Side-chain replacements in a minibinder against an Oscillospiraceae poly(A) polymerase

The target sequence, possibly a single domain of the polymerase, is: MKLYHFTVGELAALMERVKGNVALIMEDGVAFAINSKLSQLYALRMLMNQSPDGYLSPELRVEDPKDRELILSYLMQRCSRVSGWAS

The starting binder, 92 residues long, is: DEAIDELLELLSDMYKQFMAKAKSERDKRALRRPYIRVVRVIKENPDAVLEYIREDEKGDVKPSDKPLKLFESALSAFVKVILKILINLENN

Predicted starting complex, target first:
Amino acid sequence: MKLYHFTVGELAALMERVKGNVALIMEDGVAFAINSKLSQLYALRMLMNQSPDGYLSPELRVEDPKDRELILSYLMQRCSRVSGWAS
Amino acid sequence: DEAIDELLELLSDMYKQFMAKAKSERDKRALRRPYIRVVRVIKENPDAVLEYIREDEKGDVKPSDKPLKLFESALSAFVKVILKILINLENN
Repeated sequence: MKLYHFTVGELAALMERVKGNVALIMEDGVAFAINSKLSQLYALRMLMNQSPDGYLSPELRVEDPKDRELILSYLMQRCSRVSGWAS
Repeated sequence: DEAIDELLELLSDMYKQFMAKAKSERDKRALRRPYIRVVRVIKENPDAVLEYIREDEKGDVKPSDKPLKLFESALSAFVKVILKILINLENN
């Protein structure tokens, strides 16, 4: 699933809520698992270095259907906010 | 070895970045304490931490030894503070 124009903080919030296996898909198609605190720390540094302006568009592989529903629900709420006239 | 040095560099880099981002002395102390602890655990238990890194890359980390559990606990505390600071800066 592809995310668009996310802050690193939004990704951090999602990582705290998901419970199943999640991987970050790199540009070359290689999956980088972010299930452990160590892997999350590496991923955060990498994403912060790739996005010095604070916005990213990562692709995630989310294996648990419940986690996908959580993220999709957040995306639907976020799309309402991103339209530019509601906080 | 090289993996330990890379881990210490990662921790130092993230520590420095988030000390600069922290808005209060409370948040700075909350970050400093777990950083010092995780660095000490690495220095006192380098072989156990190397094992943790290798098993984590495979996705197989299940710490059973006291040094592995100590490292995971210290690392988790540090990462949780990092995430809390980041979420507070971005969401509010």

The site is mostly helical. One stretch of the target supplies Thr7, Val8, Gly9, Ala12, Ala13 and Glu16, which face binder helix 4. Another, from Ser36 to Asn49, presents Leu38, Leu41, Tyr42, Leu44 and Met48 beside the positively charged Lys37 and Arg45, and meets binder helices 1, 3 and 4. All structures and outcomes here are computed predictions, and none is measured. Each design is made from, and compared with, the best so far, called the template. Replaced residues always belong to the binder.

The first design combines Glu6→Asp in helix 1 with Leu75→Gln in helix 4. Glu6 grazes target Tyr42, and Leu75 rests against target Leu38. The pair is predicted to be harmless, and the template stands. Asp6 still grazes Tyr42, while Gln75 only brushes target Lys37 and Leu38, suggesting that close hydrophobic packing at position 75 is dispensable.

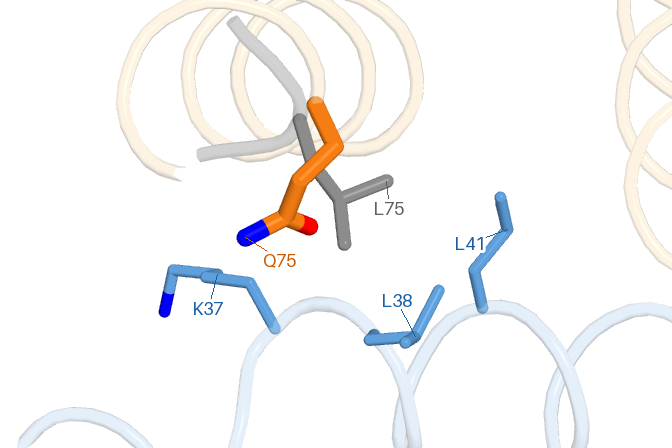
Leu75→Gln beside target Lys37, Leu38 and Leu41, with the old side chain gray, the new one orange and target residues blue. The close-ups each come from a single predicted structure, whose polar contacts are dashed; a bond that most other predictions lack is treated as absent in the text.

Asn45→His alters a loop residue with no lasting target contact, and Glu90→Ser shortens a helix 4 residue lying against target Thr7. This design scores above the template and replaces it. His45 also stays clear of the target, Ser90 packs against target Gly9, and binder Leu83 gains contact with target Met15. A small side chain may fit better against the exposed backbone of a glycine, although the two replacements are not tested apart.

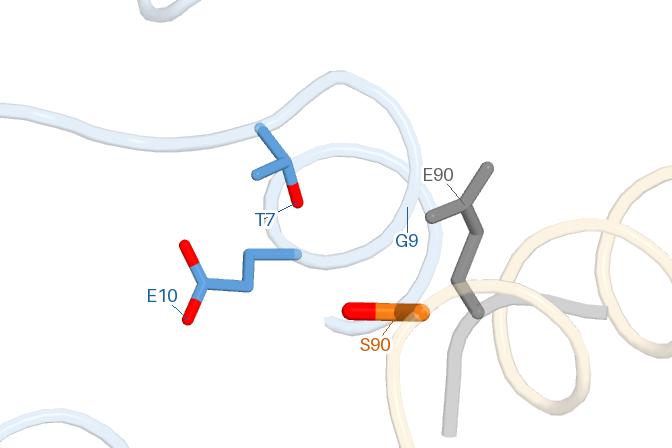
Glu90→Ser with target Thr7, Gly9 and Glu10.

Asp56→Val removes a helix 3 residue that hydrogen-bonds to target Ser36 and touches Leu38. It comes with Leu83→Lys, where the leucine covers target Ala12, Met15, Glu16 and Leu44. The design scores level with the template and is not kept. Val56 loses hold of the target, whereas Lys83 forms a salt bridge with Glu16 and a hydrogen bond to target Gln40, though it sits near the like-charged Lys37. Gains at one position may offset losses at the other.

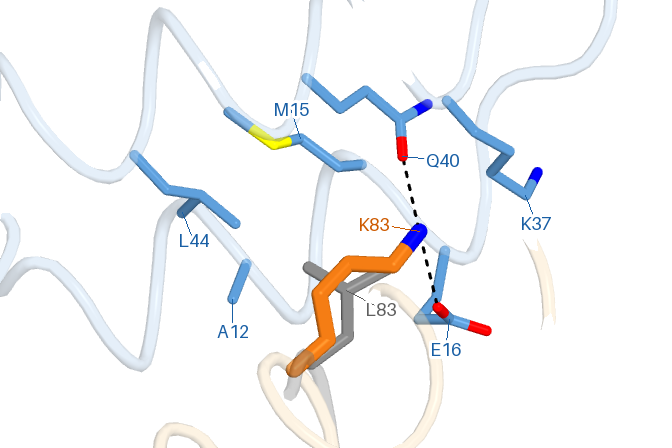
Leu83→Lys among target Ala12, Met15, Glu16, Lys37, Gln40 and Leu44.

Next come Leu10→Gln in helix 1 and Ile82→Phe in helix 4. Leu10 nestles against target Leu41, Tyr42 and Arg45, while Ile82 skims Leu41 and Leu44. Together they are predicted to destabilize the complex severely, and no reliable binding arrangement emerges. Losing a hydrophobic contact and crowding the surface near Leu41 with a ring are both plausible causes.

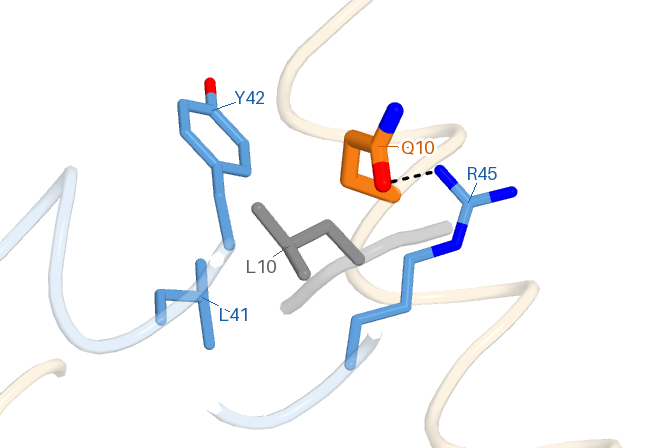
Leu10→Gln with target Leu41, Tyr42 and Arg45.

Phe18→Tyr changes a helix 1 contact with target Met48. Alongside it, Leu83→Arg replaces the leucine over target Ala12, Met15, Glu16 and Leu44, and Leu86→Arg replaces its helix 4 neighbour on Val8, Ala12 and Leu44. The design scores far below the template, with its placement uncertain. Because position 83 can accept a positive charge, suspicion falls more on Arg86, which would bring one onto a nonpolar patch.

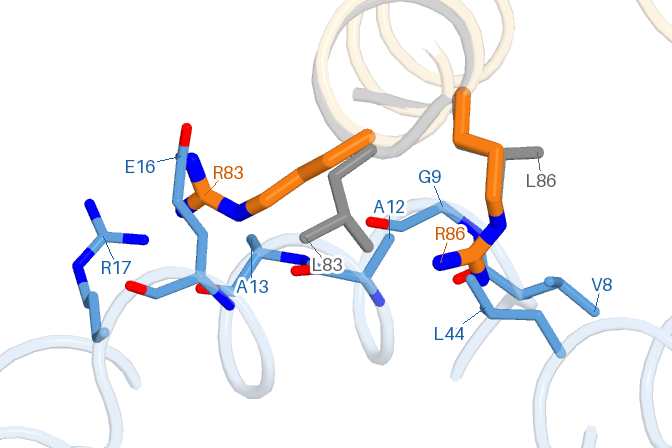
Leu83→Arg and Leu86→Arg, overlaid on the earlier design's pose, with target Val8, Gly9, Ala12, Ala13, Glu16, Arg17 and Leu44.

Lys21→Arg affects a helix 1 residue at the fringe of target Met48, and Leu86→Phe enlarges the contact with target Val8, Ala12 and Leu44. This combination is predicted to be very harmful and gives no dependable model of the complex. The first replacement is conservative and peripheral, so the likelier problem is a rigid ring in a space that suits leucine.

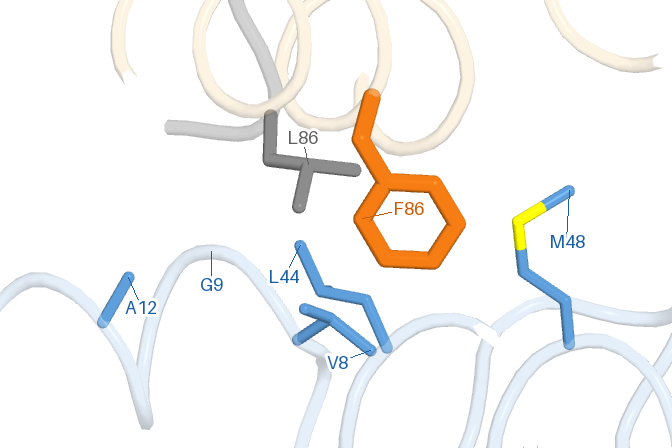
Leu86→Phe with target Val8, Gly9, Ala12, Leu44 and Met48.

Another design joins Lys21→Leu, Leu75→Tyr and Lys84→Arg. In the template, Lys21 brushes target Met48, Leu75 lies against target Lys37 and Leu38, and Lys84 in helix 4 has no steady partner. The result scores far below the template and cannot be placed with confidence. Position 75 tolerates glutamine, but tyrosine may be too bulky there.

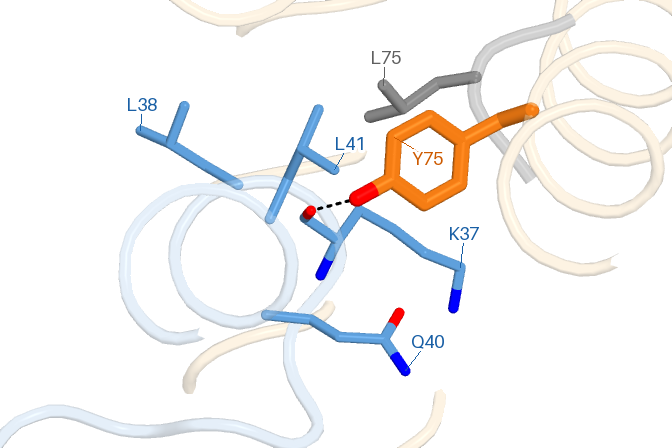
Leu75→Tyr with target Lys37, Leu38, Gln40 and Leu41.

Leu7→Pro in helix 1 and Asp56→Pro are combined with Leu83→Trp. Leu7 lightly touches target Leu38 and Tyr42, Asp56 bonds to target Ser36, and Leu83 occupies the surface between target Ala12 and Leu44. Strong destabilization of the complex is predicted, leaving no trustworthy arrangement. Proline lacks the backbone hydrogen that a helix uses for bonding, so either proline could distort the binder, and tryptophan may also overfill its site.

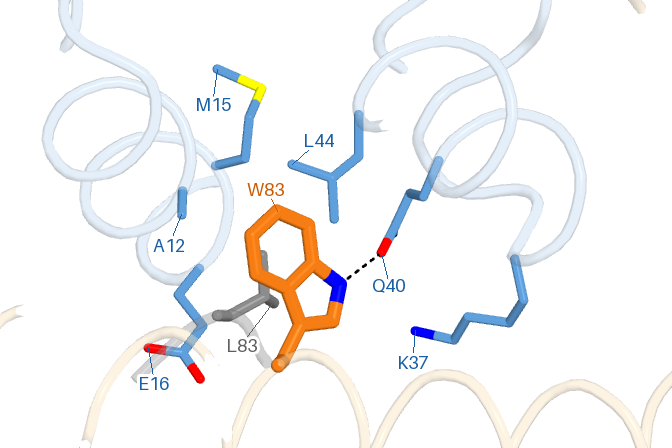
Leu83→Trp with target Ala12, Met15, Glu16, Lys37, Gln40 and Leu44.

Leu75→Arg and Lys80→Tyr both change helix 4 residues that lean on target Lys37, with Leu75 also touching Leu38. The pair is predicted to be very harmful, and the binder finds no convincing position. Arg75 could repel Lys37, and Tyr80 could crowd it.

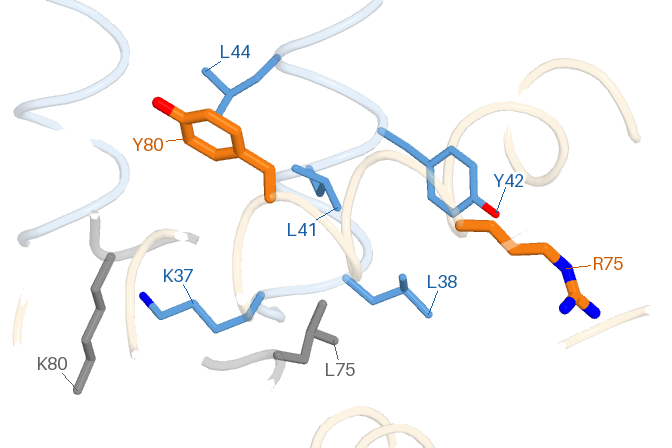
Leu75→Arg and Lys80→Tyr, overlaid on the earlier design's pose, with target Lys37, Leu38, Leu41, Tyr42 and Leu44.

Leu83→Lys returns with Glu72→Ser and Lys80→Asn, all in helix 4. Glu72 has no steady target contact, Lys80 lies along target Lys37, and Leu83 covers target Ala12, Met15, Glu16 and Leu44. The set is predicted to stabilize the complex and becomes the template. Ser72 remains unengaged, but Asn80 hydrogen-bonds to Lys37. Lys83 packs against Ala12, Glu16 and Leu44 and bonds to target Gln40, though it is still close to the charge of Lys37. Binder Glu9 also gains a salt bridge with target Arg45, and binder Ser76 meets Lys37. Removing the charge at 80 may make a lysine at 83 easier to accommodate, and Asp56 is retained this time, but no single replacement can be credited.

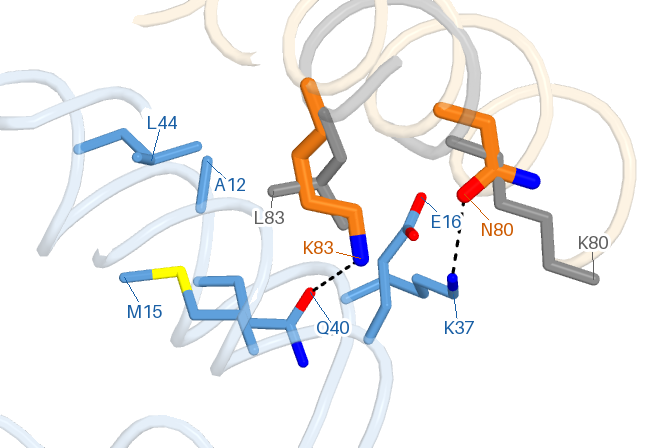
Leu83→Lys and Lys80→Asn with target Ala12, Met15, Glu16, Lys37, Gln40 and Leu44.

Leu7→Lys, Leu75→Arg and Lys83→Asn follow. Leu7 skirts target Leu38 and Tyr42, Leu75 touches target Lys37 and Leu38, and Lys83 reaches from target Ala12 to Gln40. The design scores far below the template and yields no credible binding geometry. Arg75 may again repel Lys37, while asparagine lacks the long nonpolar stem that leucine and lysine can each offer at 83.

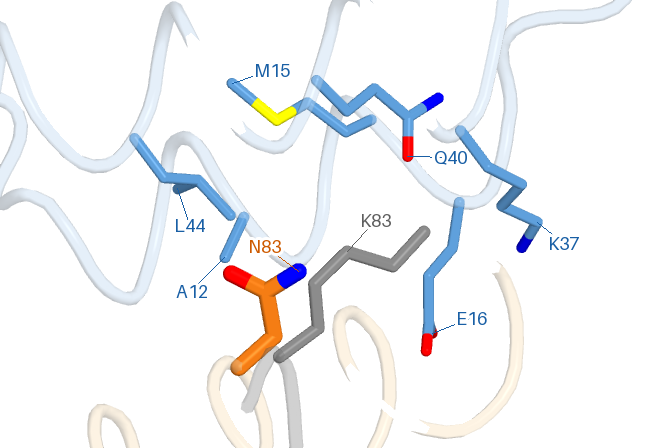
Lys83→Asn, overlaid on the earlier design's pose, with target Ala12, Met15, Glu16, Lys37, Gln40 and Leu44.

Lys21→Met changes the glancing contact with target Met48, and Asn80→Glu changes the hydrogen-bond partner of target Lys37. The pair is predicted to be harmless but brings no gain, so the template stays. Met21 packs against Met48, whereas Glu80 hardly reaches Lys37 despite its opposite charge. Binder Leu86 shifts from target Leu44 to Met48, binder Met14 leaves Met48, and the salt bridge from binder Glu9 disappears. The new packing may simply balance these losses.

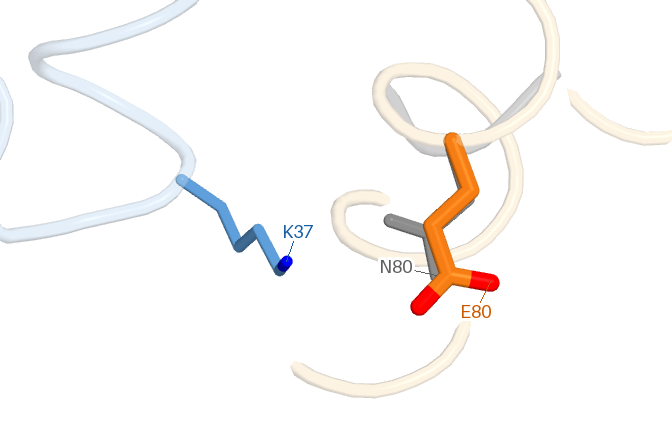
Asn80→Glu beside target Lys37.

Asn80→Glu is then combined with Asp13→Tyr in helix 1 and Val79→Asp in helix 4. Asn80 bonds to target Lys37, Asp13 forms a salt bridge with target Arg45, and Val79 packs against Lys37 and Leu41. This design scores below the template. Tyr13 lies against Arg45 and hydrogen-bonds to target Asn49, but neither it nor binder Glu9 now pairs with the arginine's charge. Asp79 sits near the like-charged target Glu16, Glu80 has no steady contact, and binder Phe78 loses target Leu41. Poorer charge pairing and less cover for Leu41 probably both contribute.

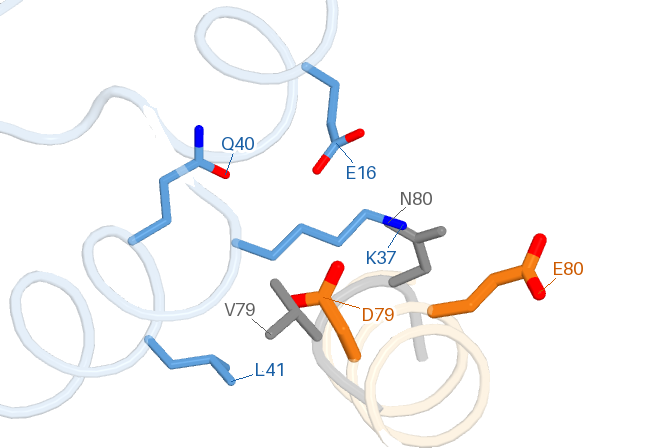
Val79→Asp and Asn80→Glu with target Glu16, Lys37, Gln40 and Leu41.

Asp56→Glu, Leu75→Met and Leu86→Phe each preserve chemical character. Asp56 engages target Ser36 and Leu38, Leu75 meets Lys37 and Leu38, and Leu86 meets Val8, Ala12 and Leu44. The combination is predicted to destabilize the complex greatly. Glu56 keeps the Ser36 hydrogen bond but leaves Leu38, Met75 retains only Leu38, and Phe86 trades Ala12 for target Met48. These modest shifts do not explain so large a drop, although Phe86 also appears in an earlier low-scoring design, which hints at a poor fit.

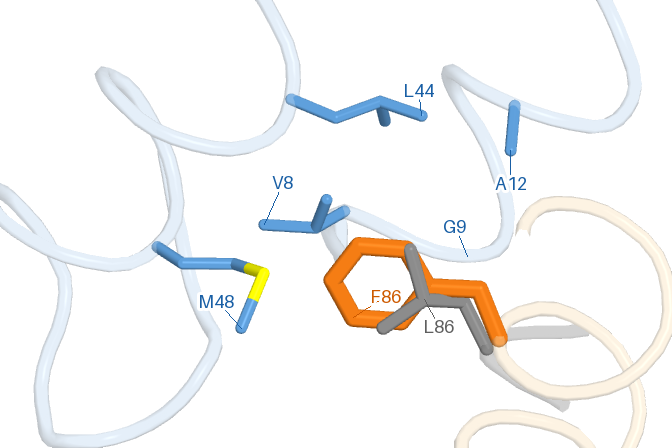
Leu86→Phe with target Val8, Gly9, Ala12, Leu44 and Met48.

Asp1→Ser changes the binder's first residue, which has no steady target contact, and Gln17→Arg lengthens a helix 1 residue resting on target Met48. The pair is predicted to be helpful and is carried forward. Ser1 stays uninvolved, while Arg17 keeps the Met48 contact and adds a hydrogen bond to target Asn49. Its long stem and polar tip seem suited to these neighbours, making it the likelier contributor.

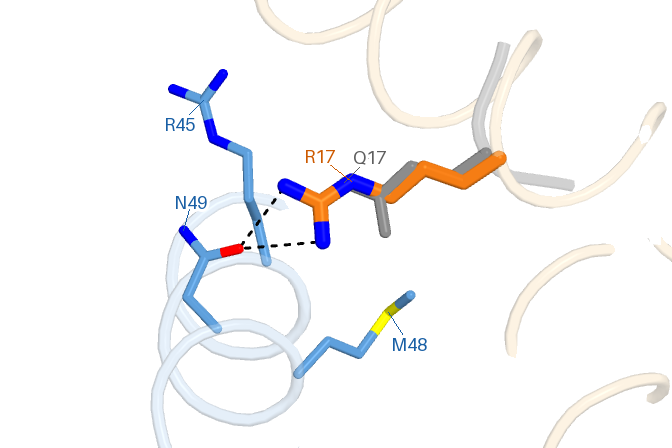
Gln17→Arg with target Arg45, Met48 and Asn49.

Glu9→Asp, Leu10→Glu and Arg17→Ser all fall in helix 1. Glu9 pairs with target Arg45, Leu10 packs against target Leu41, Tyr42 and Arg45, and Arg17 spans target Met48 and Asn49. The design scores below the template. The shorter Asp9 loses its salt bridge, and Ser17 scarcely reaches Met48. Glu10 keeps the leucine's partners and forms its own salt bridge with Arg45, so this position can hold a polar residue without the complex coming apart. Lost reach at 9 and 17, or a charge beside Leu41, may account for the decline.

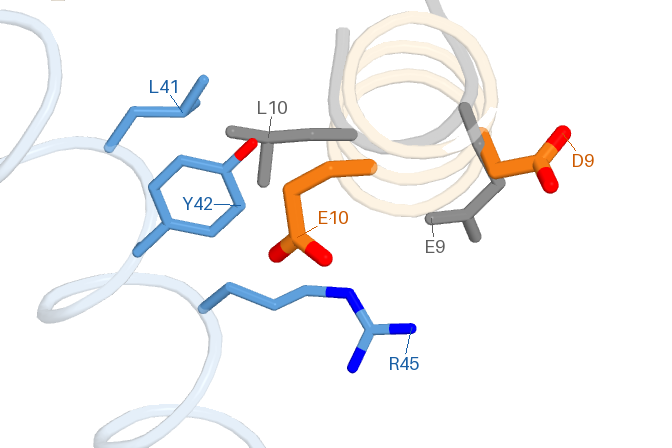
Leu10→Glu and Glu9→Asp with target Leu41, Tyr42 and Arg45.

The best design overall carries Asp1→Ser, Gln17→Arg, Asn45→His, Glu72→Ser, Lys80→Asn, Leu83→Lys and Glu90→Ser. It scores far above the starting binder, and its interface is predicted with confidence.

Its sequence is: SEAIDELLELLSDMYKRFMAKAKSERDKRALRRPYIRVVRVIKEHPDAVLEYIREDEKGDVKPSDKPLKLFSSALSAFVNVIKKILINLSNN

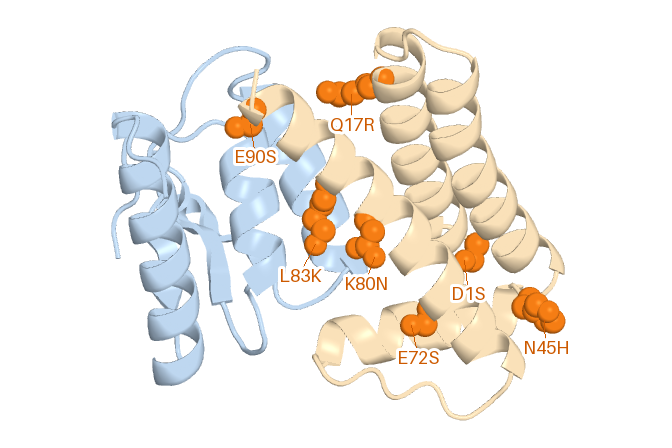
The whole final complex, with the target pale blue, the binder pale orange and the side chains that differ from the start as orange spheres.

The predictions favor a hydrophobic centre, with binder Leu10, Met14, Phe78 and Val79 around target Leu41, Phe18 on target Met48, and leucine at 86 against target Val8, Ala12 and Leu44. Binder Tyr52 and Leu75 cover target Leu38, and Ile87 covers target Ala12 and Ala13. Around this centre they favor polar side chains of suitable reach: Glu9 and Asp13 for target Arg45, Arg17 for target Met48 and Asn49, Asp56 for target Ser36, Asn80 for target Lys37, Lys83 for target Gln40, and a small Ser90 by target Thr7 and Gly9.

Because replacements come in groups, the cautions are inferences. The predictions argue against arginine or aromatic rings at binder positions 75 and 86, a ring at 82, very short or very bulky residues at 83, acids at 79, loss of the leucine at 10, and prolines within the helices.